User: What is the target, and where does the binder sit?

Model: The target is a transposase IS200-like domain-containing protein from the Bacteroidota/Chlorobiota group. The site is an exposed strand and the helices flanking it. All structures and binding effects here come from computation, not measurement.

User: These are the sequences.

Target: MPHSYNKIWIHAIWATKARIPLVHQNIEQNVYQFISNQLREQGCPVRIINGMPDHIHCLFLLNPQKSIAEVIKQIKGSSSHFINQNNLIPEKFAWQTGYAAYSVSESGIEKVFQYIKCQKMHHRKKSFQEEYDAFIKLYGLNEH

Starting 77-residue minibinder: QLAARVRFYFDNDVLIVEVVLPSGFSIWIGFAEDDGGEEAEEIAAAFFQQLAERYGFDEEELEEQFRKMWKERFENQ

Computed backbone of the complex, before any changes:
Amino acid sequence: MPHSYNKIWIHAIWATKARIPLVHQNIEQNVYQFISNQLREQGCPVRIINGMPDHIHCLFLLNPQKSIAEVIKQIKGSSSHFINQNNLIPEKFAWQTGYAAYSVSESGIEKVFQYIKCQKMHHRKKSFQEEYDAFIKLYGLNEH
Amino acid sequence: QLAARVRFYFDNDVLIVEVVLPSGFSIWIGFAEDDGGEEAEEIAAAFFQQLAERYGFDEEELEEQFRKMWKERFENQ
């Protein structure tokens, strides 16, 4: 398996506990940069991280020697610890349980990148379920 | 319609719900114990509703399998 099996782009999404809008503009770049560094330390090149105060989107290339589960578990755990240890938010911070991850084809990378880049324009208030609905529709999972 | 496949498995104590289309497009939904089983079940149920609507899976069967696997790993010592 020395060919294309090693190149899996991942679009991952997760939310703050109870969708409380806690990751505001004054700290979001610190949080995004920390997550980016953690992904890179795991051998996962990062294309973009963006989001809203209540959720995060990451587009990254999965290290072929790691599973999605171990990568996302590590970045969620380490970033919540980072936020709390540095008192970036007055309350005790936690991510909500669960995440969604989607494979992204080579031809779809630019479309997903633009979607993530424009997050502040697209979202105001969405549930975790509404985010899934949007991606199922956006990615054309009904295609044949 | 193209048939999607769903499977449940554990990876490093994360319960994974994986959906794969014949095209190779994949969705992974992951849940860890430290988030609490009742909250995880509620969030998973919302996802299963979408899978049932889009791909014809039996929503109650998915919820039952999630609950069974969660209990087996995280609630049984």
């Amino acid at each position: 398996m020395p060919h294309s099996y090693n190149k899996i782009w991942i679009h991952a999404i997760w939310a703050t506990k109870a969708r409380i809008p806690l990751v505001h503009q004054n700290i979001e770049q610190n949080v995004y940069q920390f997550i980016s560094n953690q992904l890179r330390e795991q051998g996962c090149p990062v294309r973009i991280i963006n989001g809203m105060p209540d959720h995060i989107h990451c587009l990254f290339l999965l290290n072929p020697q790691k599973s999605i589960a171990e990568v996302i578990k590590q970045i969620k755990g380490s970033s919540s610890h980072f936020i709390n240890q540095n008192n970036l938010i007055p309350e005790k911070f936690a991510w909500q349980t669960g995440y969604a991850a989607y494979s992204v084809s080579e031809s779809g990378i630019e479309k997903v990148f633009q979607y993530i880049k424009c997050q502040k324009m697209h979202h105001r208030k969405k549930s975790f379920q509404e985010e899934y609905d949007a991606f199922i529709k956006l990615y054309g999972l009904n295609e044949h | 319609q193209l048939a999607a496949r769903v499977r449940f498995y554990f990876d490093n104590d994360v319960l994974i719900v994986e959906v794969v289309l014949p095209s190779g497009f994949s969705i992974w939904i992951g849940f860890a114990e430290d988030d609490g089983g009742e909250e995880a079940e509620e969030i998973a149920a919302a996802f299963f509703q979408q899978l049932a609507e889009r791909y014809g899976f039996d929503e109650e069967e998915l919820e039952e399998q999630f609950r069974k696997m969660w209990k087996e790993r995280f609630e049984n010592q």

How do they meet?

Model: The binder's third strand pairs with the target's strand around Y99 to S103. Its first two strands lie against the target's A69, and its first helix meets the target's Y132 and I136. Each trial mutates the binder and is compared with the baseline, the best design so far.

User: What does L21A/G30R do? L21 has no lasting target contact, while G30 pairs backbones with the target's Y99.

Model: It is predicted to bind far worse, with no reliable placement on the target. Arginine may not fit where glycine lets the strands approach closely, though L21A could also weaken the binder's fold.

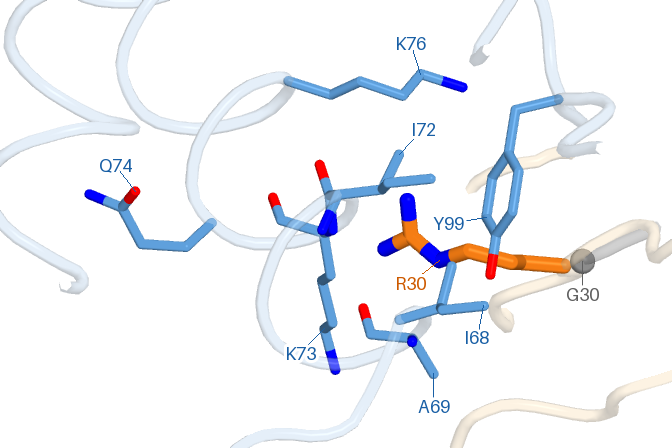
G30R, laid onto the earlier pose near target I68, K73 and Y99, with the old side chain gray, the new orange and target residues blue. These views use one predicted model apiece and draw its polar contacts as dashes; the text follows the consensus of the predictions, so the two can differ.

User: And L2E/W28F? L2 makes no regular contact; W28 nestles among the target's I10, I68, A101 and S103, pairing backbones with A101.

Model: The calculation strongly disfavors it and finds no convincing complex. Phenylalanine may underfill tryptophan's largely hydrophobic niche, but L2E could contribute.

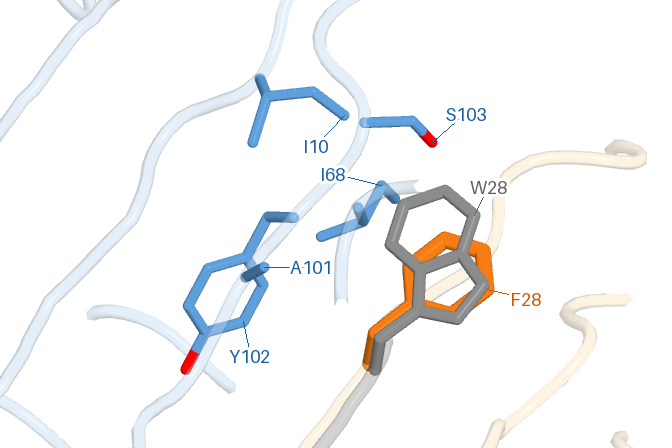
W28F among target I10, I68 and A101.

User: In the helix, Q50 hydrogen-bonds to the target's D133, and both Q50 and R54 touch its I136. What about Q50E/R54K?

Model: This is a far poorer predicted binder, with no dependable docking. Glutamate beside D133 plausibly causes repulsion, although the mutations are not separated.

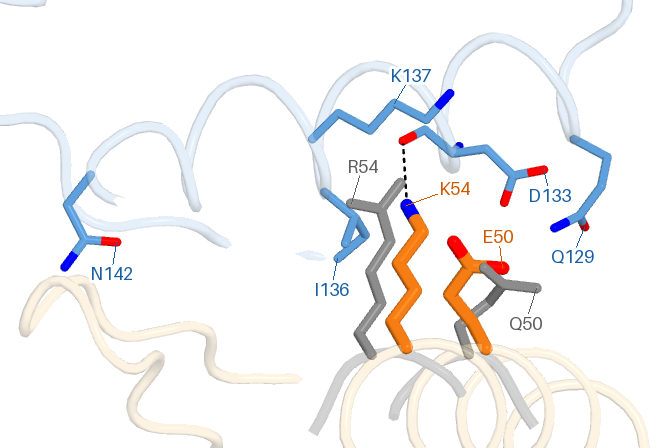
Q50E and R54K near target D133, I136 and K137.

User: How about N12H/A46V? N12 makes a backbone hydrogen bond with the target's K73, and A46 touches its Q129.

Model: It is predicted to bind better and becomes the baseline. H12 keeps the bond and adds contact with the target's E70, while V46 still meets Q129. Either larger side chain may fill the interface more snugly.

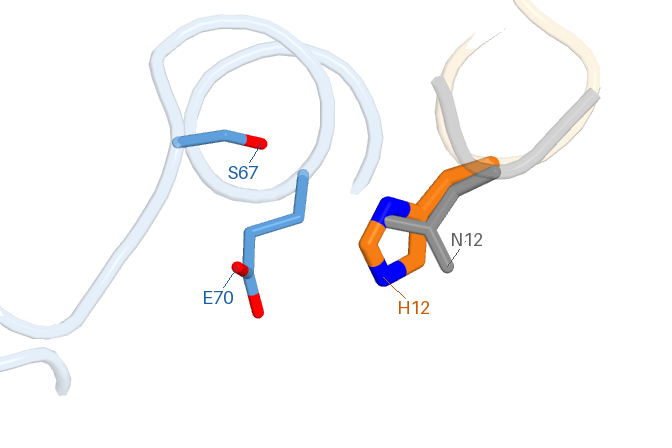
N12H beside target S67 and E70.

User: What happens with H12F/Y55E? H12 has those E70 and K73 contacts, and Y55 only grazes the target's I136 and G140.

Model: The pair is heavily disfavored by the calculation, leaving the binder's position uncertain. Phenylalanine may suit E70 poorly compared with polar histidine, or a charge near I136 may be costly.

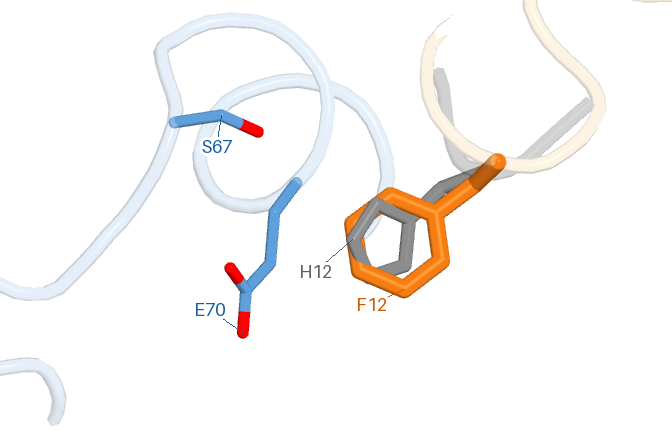
H12F near target S67 and E70.

User: F25 rests against the target's S103, Y139 and E143. What does F25M do?

Model: Predicted binding is about unchanged, so the baseline stays. M25 retains only Y139, suggesting that a flexible hydrophobic side chain can stand in for the ring.

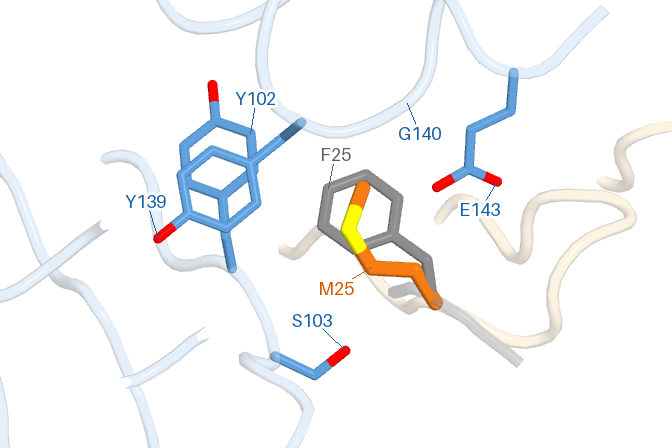
F25M near target S103, Y139 and E143.

User: And H12N/W28Y, giving up histidine's contact with the target's E70 and changing the ring between its I10 and I68?

Model: It is predicted to bind much worse, and no trustworthy complex emerges. The starting design docks with N12, so suspicion falls on the smaller, more polar tyrosine.

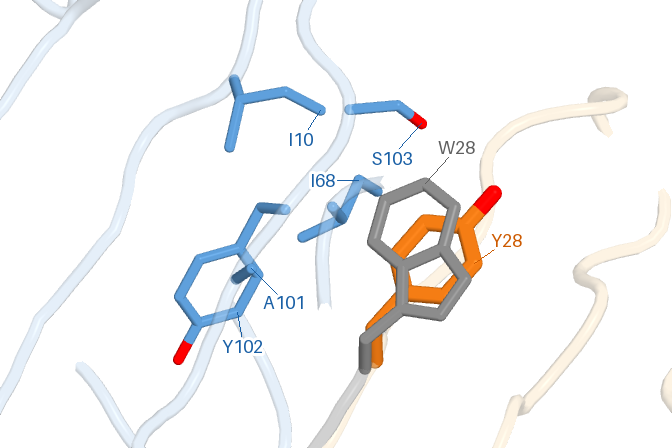
W28Y beside target I10, I68 and A101.

User: What about D35Q/Y55V? D35 forms a salt bridge with the target's K17 and bonds to its T97 backbone; Y55 skims its I136 and G140.

Model: The calculation rates it about level, and it is not kept. Q35 hydrogen-bonds to K17 and the target's W95 backbone, perhaps offsetting the lost salt bridge. V55 has no persistent contact, so tyrosine seems dispensable in this design.

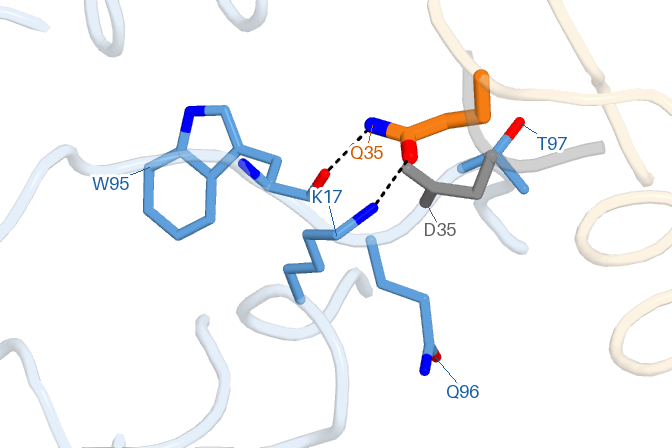
D35Q near target K17, W95 and T97.

User: How does D35E fare, starting from the same K17 and T97 contacts?

Model: It is a better predicted binder and the new baseline. E35 forms a salt bridge with the target's K76 instead and pairs backbones with T97, which the binder's F31 now touches too. Extra reach with the charge retained probably lets the loop settle differently.

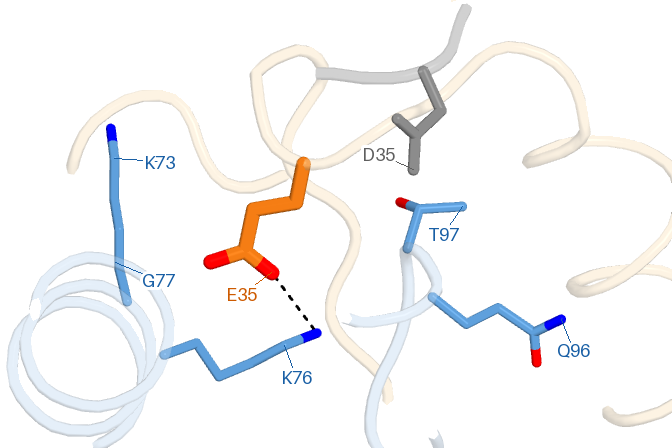
D35E near target K76 and T97, with the old binder laid onto the new pose.

User: And W28Y/I43F? W28 sits in its niche by the target's I10 and I68, and I43 touches its Q96.

Model: Binding is predicted to be far worse, without a credible docked arrangement. That again suggests the niche prefers tryptophan, though I43F may share the blame.

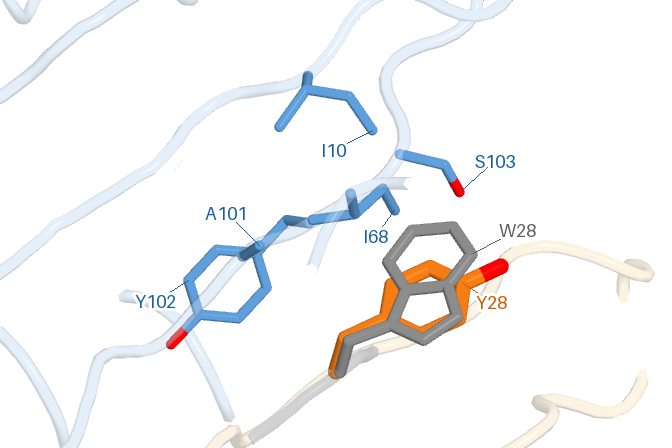
W28Y among target I10, I68 and S103.

User: What of S26R/I43F? S26 pairs backbones with the target's S103, and I43 leans on its Q96.

Model: This is disfavored by the calculation. R26 preserves the pairing, while F43 shifts to the target's G98 and Y99, and the binder's F31 loses T97. The ring may crowd the paired strands, though arginine's effect is unresolved.

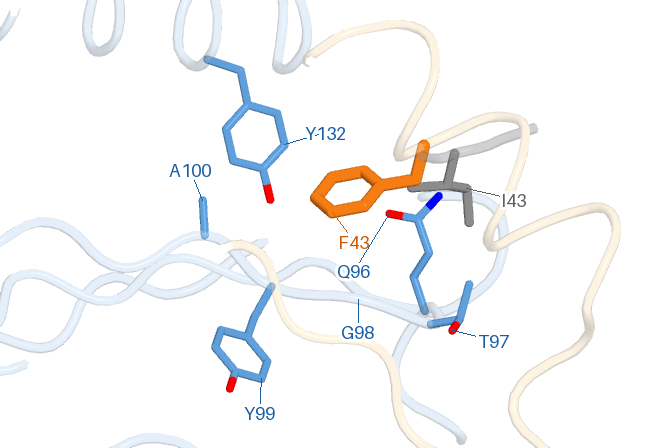
I43F near target Q96, G98 and Y99.

User: And I27L/I43F, where I27 touches the target's Y102 and I43 its Q96?

Model: It is a much poorer predicted binder. L27 keeps Y102, F43 meets the target's G98, Y99 and Y132, and the binder's F25 loses Y102 and Y139. Crowding by F43 remains plausible, and leucine, less suited to strands than isoleucine, may add to it.

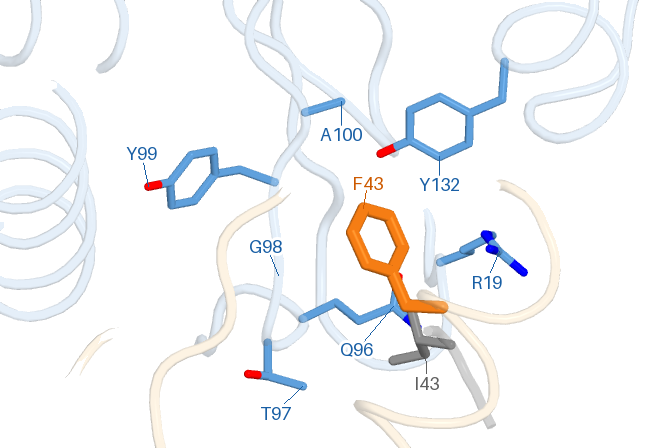
I43F beside target G98, Y99 and Y132.

User: What does F47M/R54V do? F47 lies against the target's A100 and Y132, and R54 against its I136.

Model: The calculation favors it, making it the baseline. M47 touches the target's G98 and Y132, with a backbone hydrogen bond to Y132, and V54 meets I136 and K137. The binder's L21 and P22 reach the target's E143, although the K76 salt bridge disappears. Flexible methionine may seat the helix better, or removing a positive charge beside K137 may help.

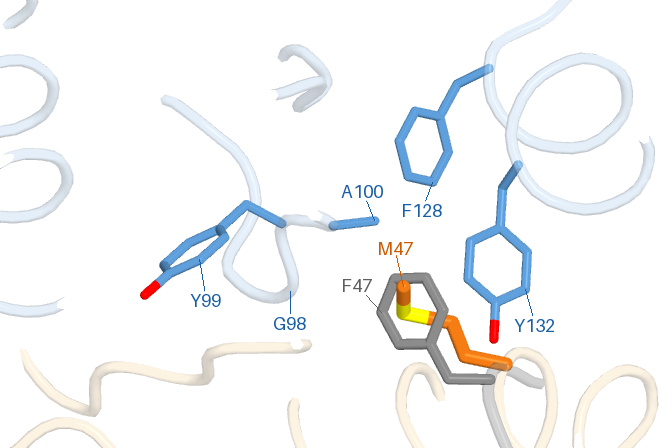
F47M near target G98, A100 and Y132.

User: How about P22V/A32I? P22 touches the target's E143, and A32 makes a backbone hydrogen bond with its T97.

Model: The variant is predicted to bind worse. I32 keeps that bond and adds the target's K73 and Y99, but V22 and the binder's S23 lose their hold on E143. Proline may help shape that loop.

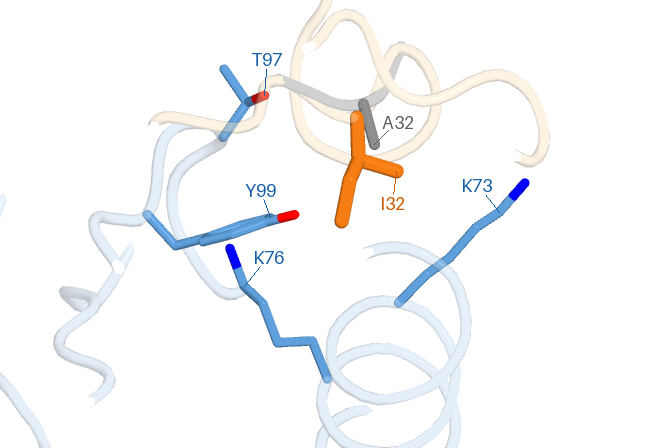
A32I near target K73, T97 and Y99.

User: And F25L/L51F? F25 now contacts the target's S103, S105 and Y139, while L51 touches its I136.

Model: This makes a poorer predicted binder. L25 meets S103 and E143 but loses Y139, and F51 stays on I136. The binder's H12 and V14 also lose the target's K73, so either mutation may shift the whole binder.

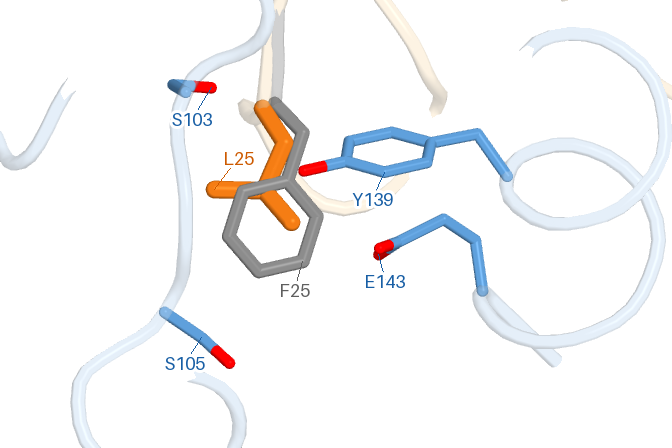
F25L near target S103, Y139 and E143.

User: What about V14Q/F25Y? V14 touches the target's A69 and K73, and F25 its S103, S105 and Y139.

Model: The calculation disfavors it. Q14 hydrogen-bonds to the target's Y99 and A69 backbone, but Y25 loses Y139, as does the binder's L21. The new polar bonds may not repay the lost hydrophobic contact.

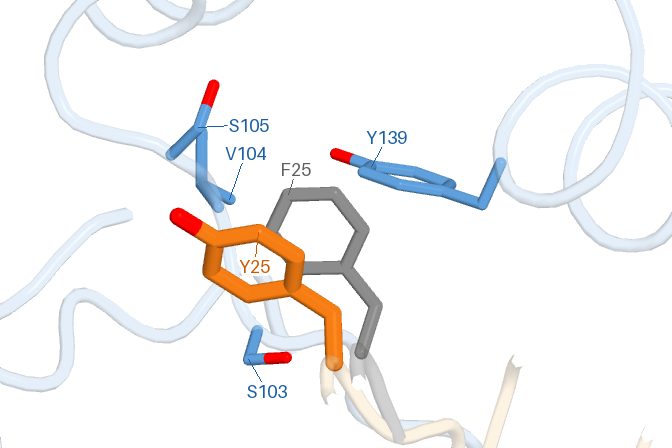
F25Y beside target S103, S105 and Y139.

User: And L51D, replacing the leucine against the target's I136?

Model: It is predicted to bind far worse. D51 hydrogen-bonds to the target's Y132 but abandons I136, and the binder's H12 loses E70 and K73. Placing a charge against a hydrophobic patch probably costs more than the bond returns.

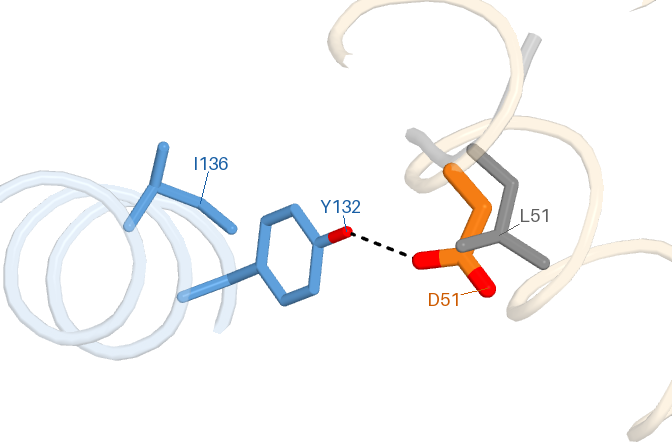
L51D near target Y132 and I136.

User: Which design is best overall, and what does this target want?

Model: The design carrying N12H/D35E/A46V/F47M/R54V is predicted to bind far better than the start, with a confidently modelled interface.

Final sequence: QLAARVRFYFDHDVLIVEVVLPSGFSIWIGFAEDEGGEEAEEIAAVMFQQLAEVYGFDEEELEEQFRKMWKERFENQ

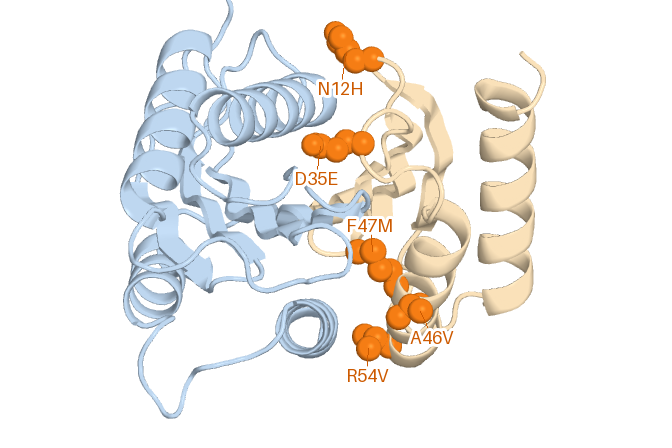
The final complex, with the target pale blue, the binder pale orange and side chains that differ from the start as orange spheres.

The predictions favor a binder strand paired with the target's G98 to S103, with W28 filling the niche by the target's I10 and I68, little bulk at binder position 30, and phenylalanine or methionine at 25 against the target's Y139. They favor a hydrophobic helix face, the binder's M47, L51 and V54, over the target's Y132 and I136. At the edges, they favor the binder's H12 by the target's E70, P22 by its E143, and glutamate at binder position 35.

They disfavor aspartate at binder position 51. Smaller rings at 28, arginine at 30, phenylalanine at 43 and glutamate at 50 also look worth avoiding, though each appears only alongside another mutation.